Scientist: What is the target, and what are we starting from?

Colleague: It's a DUF2294 domain-containing protein from the Terrabacteria group, and the sequence shown may be only one domain of it.
Target: MSKISIATEQLEKILSPKIKSIYKKQLEHQLSNISYRLFERTLVVILEGTVTPPEQLLKQSNCQQLAEQVRRAIDRIIQPQIKTTIEEAMNVKVIDFLSDTTIDTNRTAAIAIFEFHPKTDSDEK
The binder is a nanobody, numbered sequentially rather than by an antibody scheme.
Starting binder: QVQLVESGGGLVQAGGSLRLSCAASGSILIFNRTGWYRQAPGKQRELVAAIDPYDTINYADSVKGRFTLSRDNAKNTVYLQMNSLKPEDTAVYYCNVSGRYEYWGQGTQVTVSS

This is the structural model for those sequences.
């Protein structure tokens, strides 16, 4: 089993329950799936089913600008909590956190860029 | 909360071998710098060997060629194979995980008799 496959399974175990809990507690909303890809110092998180029924209703009813406005507000509130969850569960520092949601496909993508682990003082002579 | 449990220490004759193990209670070794430090009585704790998330391994000069660090990501365990042991290797060996927070094991005693 490759290191990438092992890392993905471990990320699902330590992150998915916590991220699902954020959506449940804040929005009473259930996500469909969460996928992870880790490479170098970058974590990509794909969250399926993040768009709530009221947002879908607004979009279907020609209120697309309002749906997008609601989505931007939701993401502004939720995304910092996801960033903190990643930092705590993985024991890493996130220096950049970038995310966006596509309402039409009911999907949120997030990218976390980690700080390089500094060389410890004990590595110096 | 992450716990690190070292094992494999003990008493060994000079020229012998020991294998230290450090098992983590959480799935953090693959994401963090992980390794071994040692502290002899009256001395400062010093790096022995460490592996980072990019699989770069650093060894202290005093152990190069004799000690081998490895990591089993599936078992969340890091190993230190210690060959050609010398009395100067006598110390308490500590497992360390370093990232946003730093974690240490309780230590395992290695004693090398002449």
């Amino acid at each position: 089993m490759s290191k990438i496959s092992i890392a993905t399974e471990q990320l699902e175990k330590i992150l998915s329950p916590k991220i699902k809990s954020i959506y449940k507690k804040q929005l009473e909303h259930q996500l469909s799936n969460i996928s992870y890809r880790l490479f170098e110092r970058t974590l990509v998180v794909i969250l399926e089913g993040t768009v709530t029924p009221p947002e879908q209703l607004l979009k279907q009813s020609n209120c697309q600008q309002l749906a997008e406005q609601v989505r931007r507000a939701i993401d502004r509130i939720i995304q910092p909590q996801i960033k903190t969850t990643i930092e705590e569960a993985m024991n890493v520092k996130v220096i950049d956190f970038l995310s966006d949601t596509t309402i039409d496909t009911n999907r949120t993508a997030a990218i976390a860029i980690f700080e390089f682990h500094p060389k410890t003082d004990s590595d110096e002579k | 909360q992450v716990q690190l449990v070292e094992s494999g220490g003990g008493l060994v004759q000079a020229g012998g071998s020991l294998r230290l193990s450090c098992a983590a209670s959480g799935s953090i070794l693959i994401f963090n710098r992980t390794g071994w430090y040692r502290q002899a009585p009256g001395k400062q704790r010093e790096l022995v060997a460490a592996i980072d998330p990019y699989d770069t391994i650093n060894y202290a000069d005093s152990v190069k060629g004799r000690f081998t660090l490895s990591r089993d990501n599936a078992k969340n365990t890091v190993y230190l194979q210690m060959n050609s042991l010398k009395p100067e290797d006598t110390a308490v060996y500590y497992c360390n995980v370093s990232g946003r927070y730093e974690y240490w094991g309780q230590g395992t005693q290695v004693t090398v008799s002449s």

Scientist: Where does the nanobody sit?

Colleague: Against a helix running from the target's K3 to K18, the end of another helix at E87 to M90, and the neighbouring N91, V92 and F116 to K119. That surface mixes greasy residues (A7, L11, L38, M90, F116) with charged ones (K3, E87, K119). All the structures are modelled, and every verdict on binding rests on a computed score of the interface, never on a measurement.

Scientist: Begin with Y54N in CDR2. Up, down or flat?

Colleague: In the parent, the binder's Y54 packs against the target's E40 and F116. Predicted binding is flat, so the parent stays. N54 only grazes K3. Losing the ring costs little here, perhaps because Y54 lies at the edge of the interface.

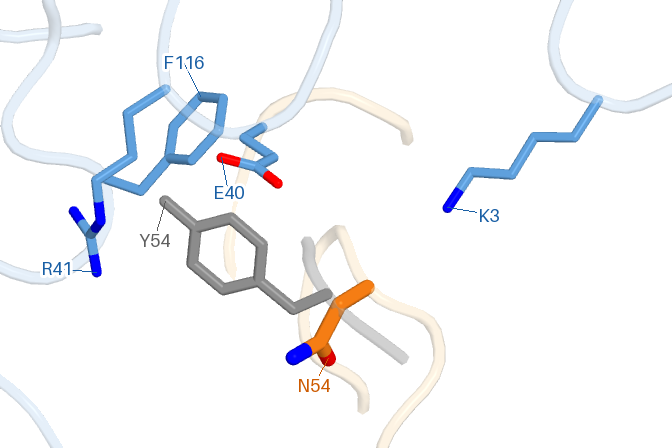
Close-up of Y54N, with the old side chain in gray, the new one in orange and target residues K3, E40, R41 and F116 in blue. Each close-up shows one of several predicted models, with close polar atoms joined by dashes; the discussion ignores those that don't recur across predictions.

Scientist: Next is N32R/G99D, in CDR1 and CDR3. Is complex formation favoured or disfavoured?

Colleague: The binder's N32 hydrogen-bonds to the target's N91 and to the backbone of M90, and packs on N91. G99 has only slight contact with N91 and H117. The model says strongly disfavoured, and the parent stays. R32 still bonds to the backbone of M90 and N91, but the pose is different and the packing on N91 is gone. Arginine may be too bulky for asparagine's place, though G99D could share the blame.

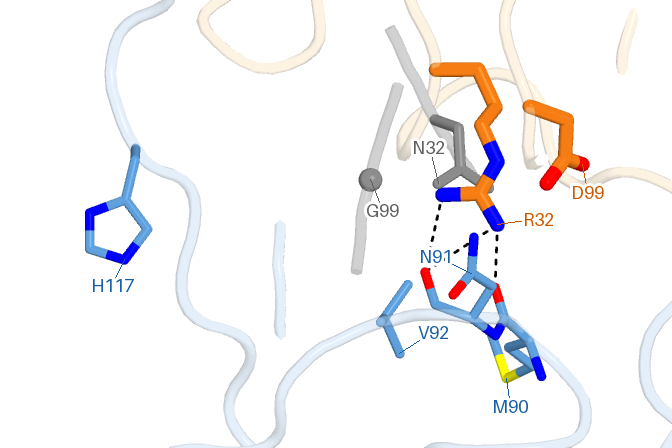
Close-up of N32R/G99D with target residues M90, N91, V92 and H117.

Scientist: S27L, in CDR1. Is that mutant worth synthesizing for tighter binding?

Colleague: The binder's S27 packs on the target's Q10. Yes, likely worth it: predicted binding is better, and this mutant becomes the parent. L27 packs on N91 in a shifted pose, where I28 pairs backbone to backbone with A89 and F31 reaches A7. The price is D55's salt bridge with K3 and Y54's packing on F116. Leucine probably helps by covering more surface than serine can.

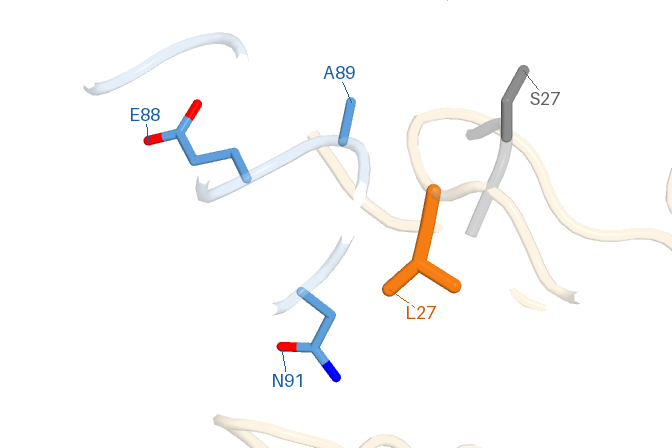
Close-up of S27L, the old binder laid onto the new pose, with target residues E88, A89 and N91.

Scientist: Now L27S/T34V on the new parent. What does it do to the interaction?

Colleague: L27 packs on the target's N91, while T34 has no steady target contact. The double replacement is predicted to loosen the interaction, so the parent stays. Neither S27 nor V34 holds a steady contact, and I28 loses its backbone pairing with A89. D55 regains its salt bridge with K3, yet that doesn't compensate. The likely reason is the lost leucine surface, though T34V was never tried alone.

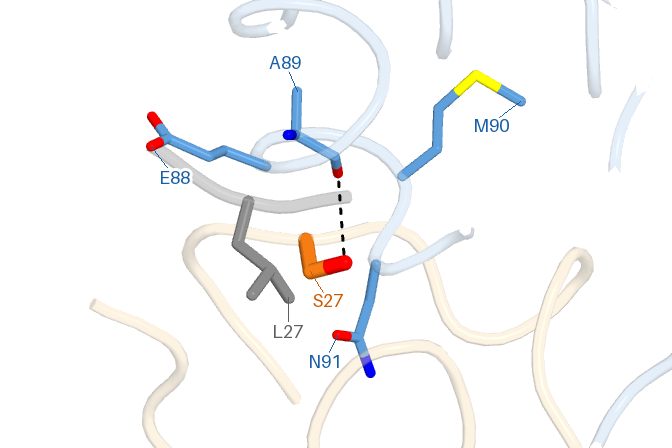
Close-up of L27S with target residues E88, A89, M90 and N91.

Scientist: G99D/R100G, both in CDR3. Up, down or flat?

Colleague: The binder's R100 forms a salt bridge with the target's E87, pairs backbone to backbone with N91, and packs on N91, V92 and K93. G99 just brushes N91. Down, and by a lot, in the predictions; the parent stays. The model can't place this mutant reliably, so its contacts can't be read. Glycine has no side chain to answer E87's charge, which may be the main loss, but G99D came along with it.

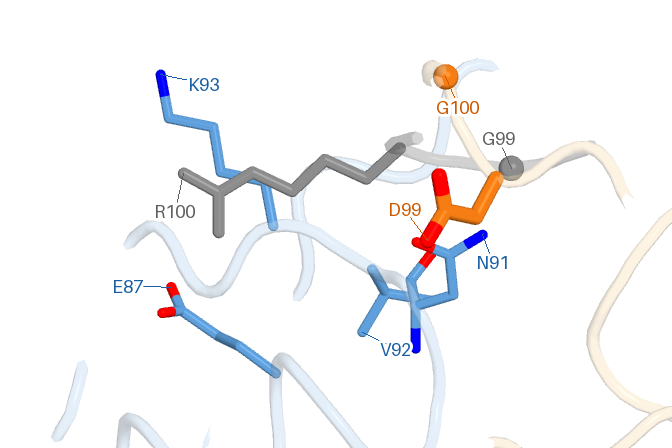
Close-up of G99D/R100G, the mutant laid onto the earlier design's pose, with target residues E87, N91, V92 and K93.

Scientist: Y54L/G99L. Favoured or disfavoured?

Colleague: In this parent, Y54 makes slight contact with the target's P118, and G99 with N91. Complex formation is predicted to be strongly disfavoured, so the parent stays. L54 finds no steady contact, while L99 packs on F116 and D55 regains its salt bridge with K3. Those contacts don't explain so large a drop.

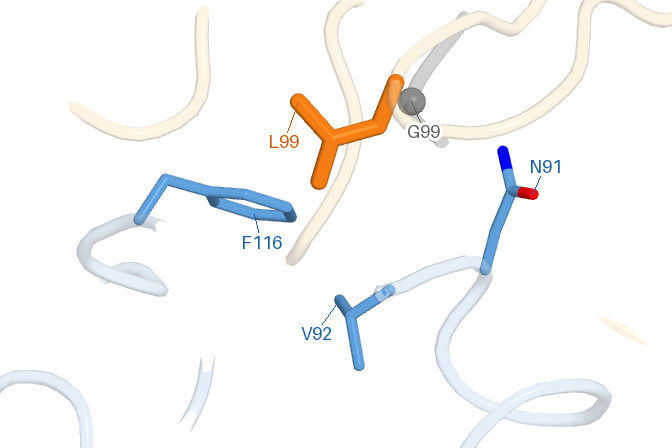
Close-up of G99L with target residues N91, V92 and F116.

Scientist: Is I28D/Y103L worth synthesizing?

Colleague: The binder's I28 packs on the target's Q10, L11, I14 and A89, and pairs with A89 through the backbone. Y103 hardly meets N91. No, predicted binding is far worse, and the parent stays. D28 merely skims Q10 and I14, and L103 does no more than Y103 did. A charged acid is a poor match for a greasy patch, which probably accounts for much of the loss, though the two replacements weren't separated.

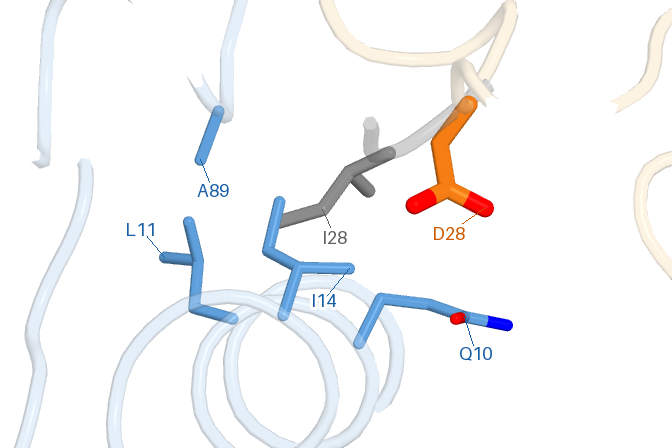
Close-up of I28D with target residues Q10, L11, I14 and A89.

Scientist: And Y54F/Y101V? Say what it does to the interaction.

Colleague: Y54 has that slight contact with the target's P118, and Y101 bonds to N91 through its own backbone. The pair is predicted to tighten the interaction, and it becomes the parent. F54 now packs on F116, V101 keeps the backbone bond, and D55 regains its salt bridge with K3, although R100 loses the one with E87. Ring against ring at F116 is a plausible gain, but neither replacement can claim the credit alone.

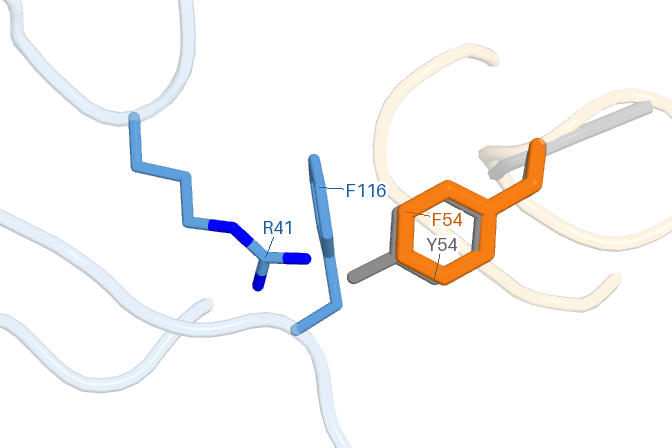
Close-up of Y54F, the old binder laid onto the new pose, with target residues R41 and F116.

Scientist: P53G, in CDR2. Up, down or flat?

Colleague: P53 bonds to the target's K3 through its backbone and packs on F116. Flat, by prediction, so the parent stays. G53 gives up the packing but keeps the backbone bond, which may be what matters most at this position.

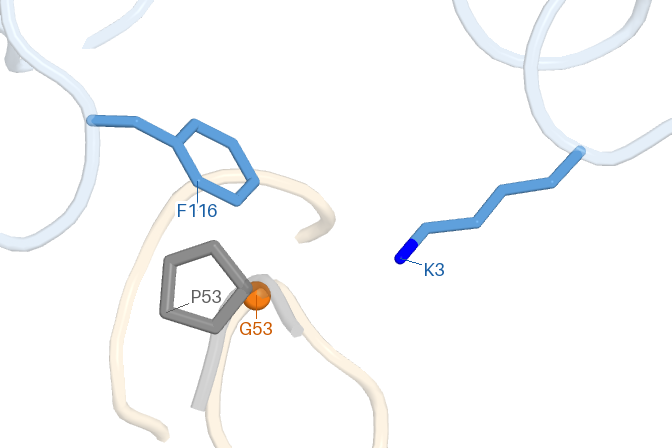
Close-up of P53G with target residues K3 and F116.

Scientist: Does L27Q/T56Y favour or disfavour the complex?

Colleague: L27 packs on the target's N91, and T56 has no steady contact. Disfavoured, the model says, and the parent stays. Q27 hydrogen-bonds to Q10 and packs on I14, but the pose shifts and I28 loses its packing on Q10, L11 and I14. Y56 adds nothing steady. Glutamine is close to leucine in size, so its polarity is the likelier problem, with T56Y a possible contributor.

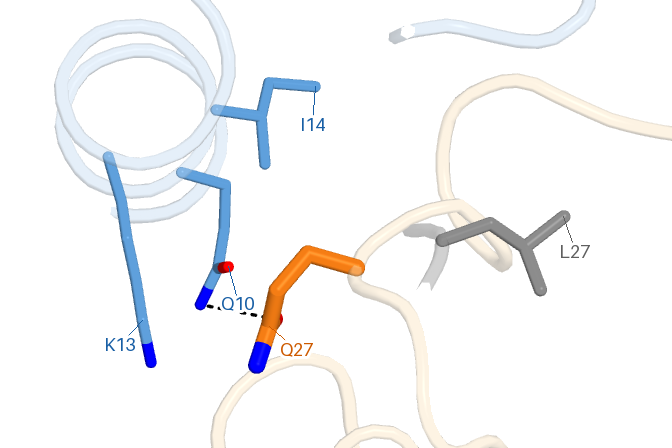
Close-up of L27Q, the old binder laid onto the new pose, with target residues Q10, K13 and I14.

Scientist: Would you synthesize N32T/E102Q?

Colleague: N32 has its hydrogen bonds to the target's N91 and M90 backbone, plus packing on N91. E102 hydrogen-bonds to S122. No, predicted binding is worse; the parent stays. T32 keeps only the bond to N91, and Q102 loses S122. Threonine lacks asparagine's amide, which may be why one side chain no longer serves both partners. E102Q may matter too.

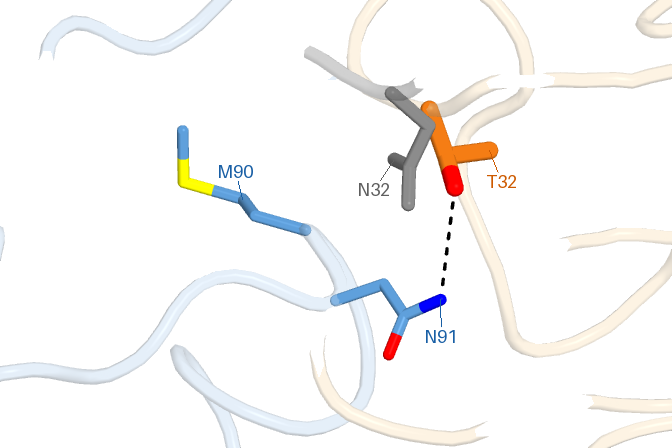
Close-up of N32T with target residues M90 and N91.

Scientist: What does R33H/V101R do to the interaction?

Colleague: R33 packs on the target's K119 and forms a salt bridge with D123. V101 has its backbone bond to N91. The mutant is predicted to tighten the interaction, and it becomes the parent. H33 still packs on K119 without the D123 bridge, R101 keeps the backbone bond, and R100 regains its salt bridge with E87. Histidine usually carries less positive charge than arginine, so it may sit more easily beside K119. The two replacements weren't tested apart.

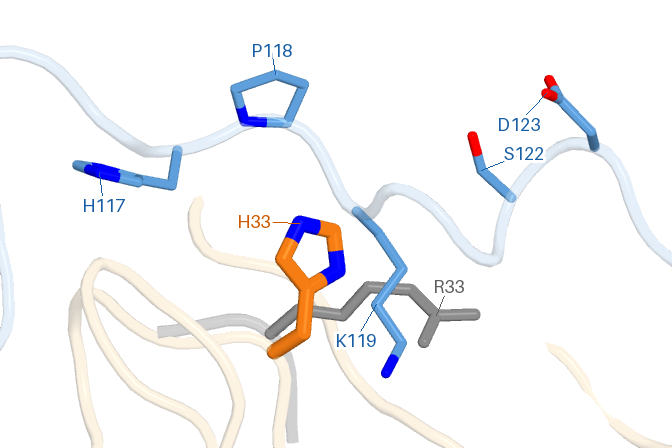
Close-up of R33H with target residues H117, P118, K119, S122 and D123.

Scientist: S98D/G99N, in CDR3. Up, down or flat?

Colleague: S98 and G99 both have slight contact with the target's N91, and G99 also with H117. Down, with a large predicted loss, so the parent stays. Yet D98 gains a salt bridge with K119, and N99 packs on N91 and bonds to its backbone. Elsewhere, I30 and P53 lose their contacts with K3. The new contacts look attractive, and the contact list doesn't explain the size of the drop.

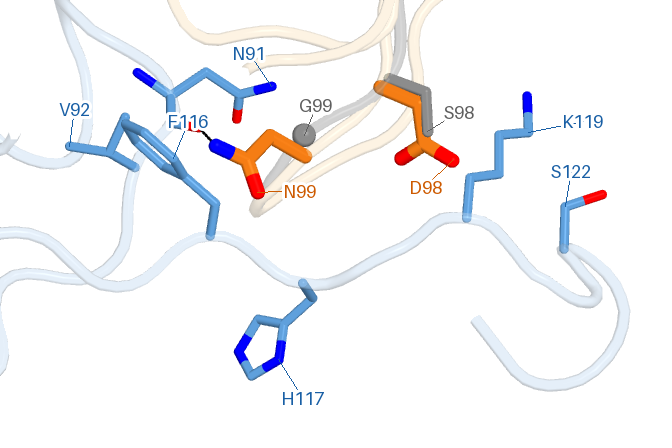
Close-up of S98D/G99N with target residues N91, V92, F116, H117, K119 and S122.

Scientist: F31M alone. Favoured or disfavoured?

Colleague: F31 packs on the target's A7, L38, M90 and F116. Predicted to be disfavoured; the parent stays. M31 packs on L38, V92 and F114 instead, and contacts to K3 from I30 and P53 are lost. Methionine is greasy too, so the missing aromatic ring is the likelier cause.

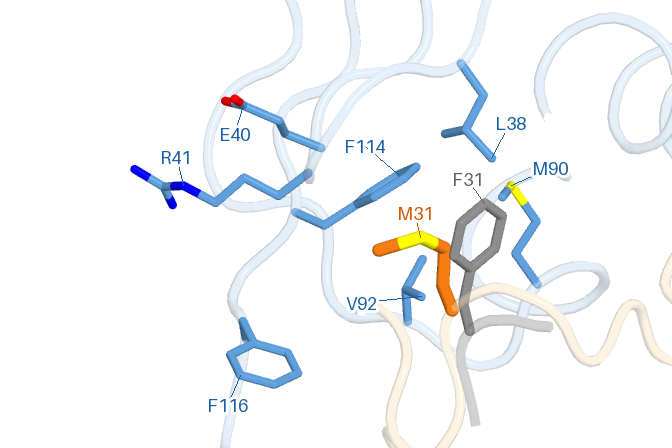
Close-up of F31M with target residues L38, E40, R41, M90, V92, F114 and F116.

Scientist: L27K, also alone. Worth making?

Colleague: L27 packs on the target's N91. No, predicted binding is far worse, and the parent stays. K27 bonds to the backbone of E88 and packs on A89, while R100 loses its salt bridge with E87. Burying lysine's charge probably costs more than the new bond returns.

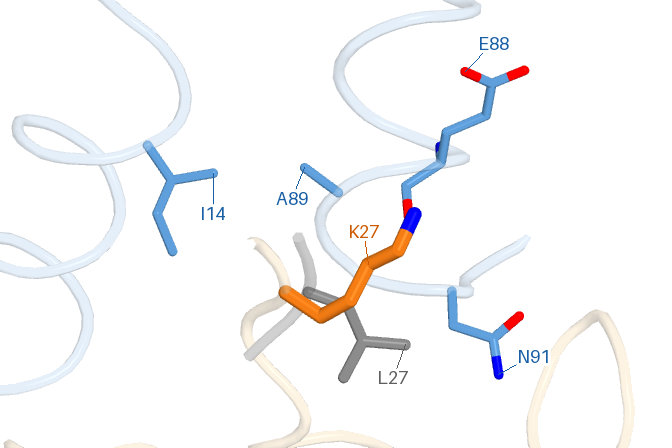
Close-up of L27K with target residues I14, E88, A89 and N91.

Scientist: G26M/I30Q. What happens to the interaction?

Colleague: I30 packs on the target's K3 and A7, and G26 lightly meets I14, E88 and A89. The mutant is predicted to loosen the interaction greatly, so the parent stays. Q30 and M26 make only faint contacts, and L27 and I28 lose packing as well. A polar side chain suits A7 poorly, though G26M may add to the harm.

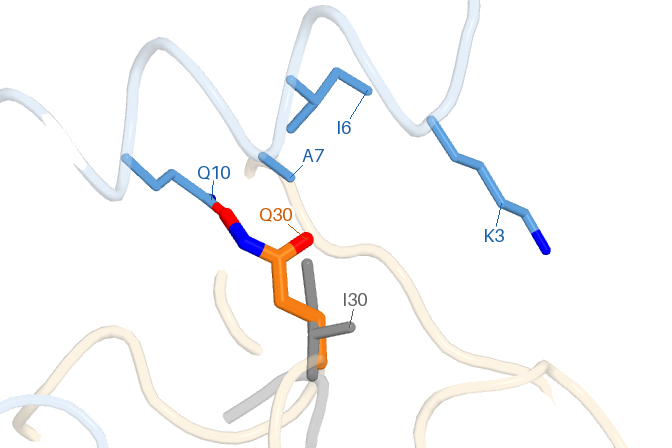
Close-up of I30Q with target residues K3, I6, A7 and Q10.

Scientist: And F54A/D55G?

Colleague: F54 packs on the target's F116, and D55 packs on K3 and forms a salt bridge with it. Down, in the predictions, and the parent stays. A54 packs on T120, G55 has no steady contact, and the pose shifts. The mutant gives up both a ring and a negative charge, and either loss could be responsible.

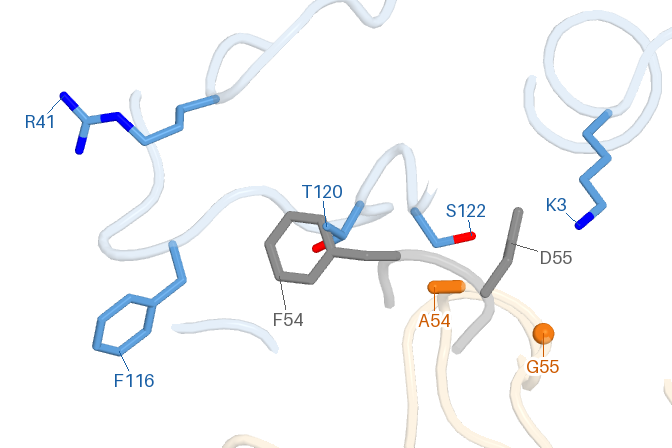
Close-up of F54A/D55G with target residues K3, R41, F116, T120 and S122.

Scientist: So which design stands at the end?

Colleague: The R33H/V101R mutant. It differs from the starting binder by S27L, R33H, Y54F and Y101R, and its predicted binding is far better.
Best binder: QVQLVESGGGLVQAGGSLRLSCAASGLILIFNHTGWYRQAPGKQRELVAAIDPFDTINYADSVKGRFTLSRDNAKNTVYLQMNSLKPEDTAVYYCNVSGRREYWGQGTQVTVSS

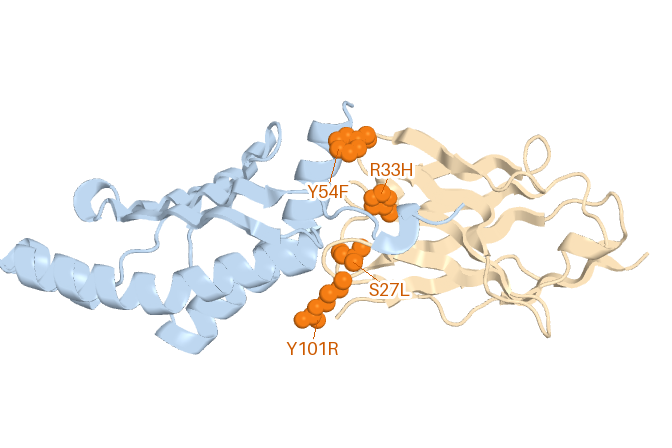
The whole complex, target in pale blue and binder in pale orange, with the side chains that differ from the start as orange spheres.

Scientist: What does this target want from a binder?

Colleague: The predictions favour a greasy CDR1. Position 27 wants leucine: serine, glutamine and lysine all fare worse, lysine even when tested alone. Position 31 wants phenylalanine over methionine. Isoleucine looks right at 28 and 30, facing the first helix, though its polar replacements came with partners. N32 seems worth keeping for M90 and N91, with the same caution.

In CDR3, R100 suits E87 and N91. G99 is best left alone, since all four mutants that change it fall far, though never by that change alone. Position 101 tolerates tyrosine, valine or arginine while its backbone bond to N91 holds.

In CDR2, phenylalanine at 54 faces F116 in the best design, but the flat Y54N result warns against calling an aromatic essential. D55 complements K3, helpfully rather than decisively. Position 53 accepts proline or glycine. Histidine at 33 sits well by K119, but its own share of the predicted gain is unknown.

Above all, avoid putting charge or polarity into the greasy CDR1 contacts, and don't trust a new hydrogen bond or salt bridge by itself: several mutants gain one and still have worse predicted binding.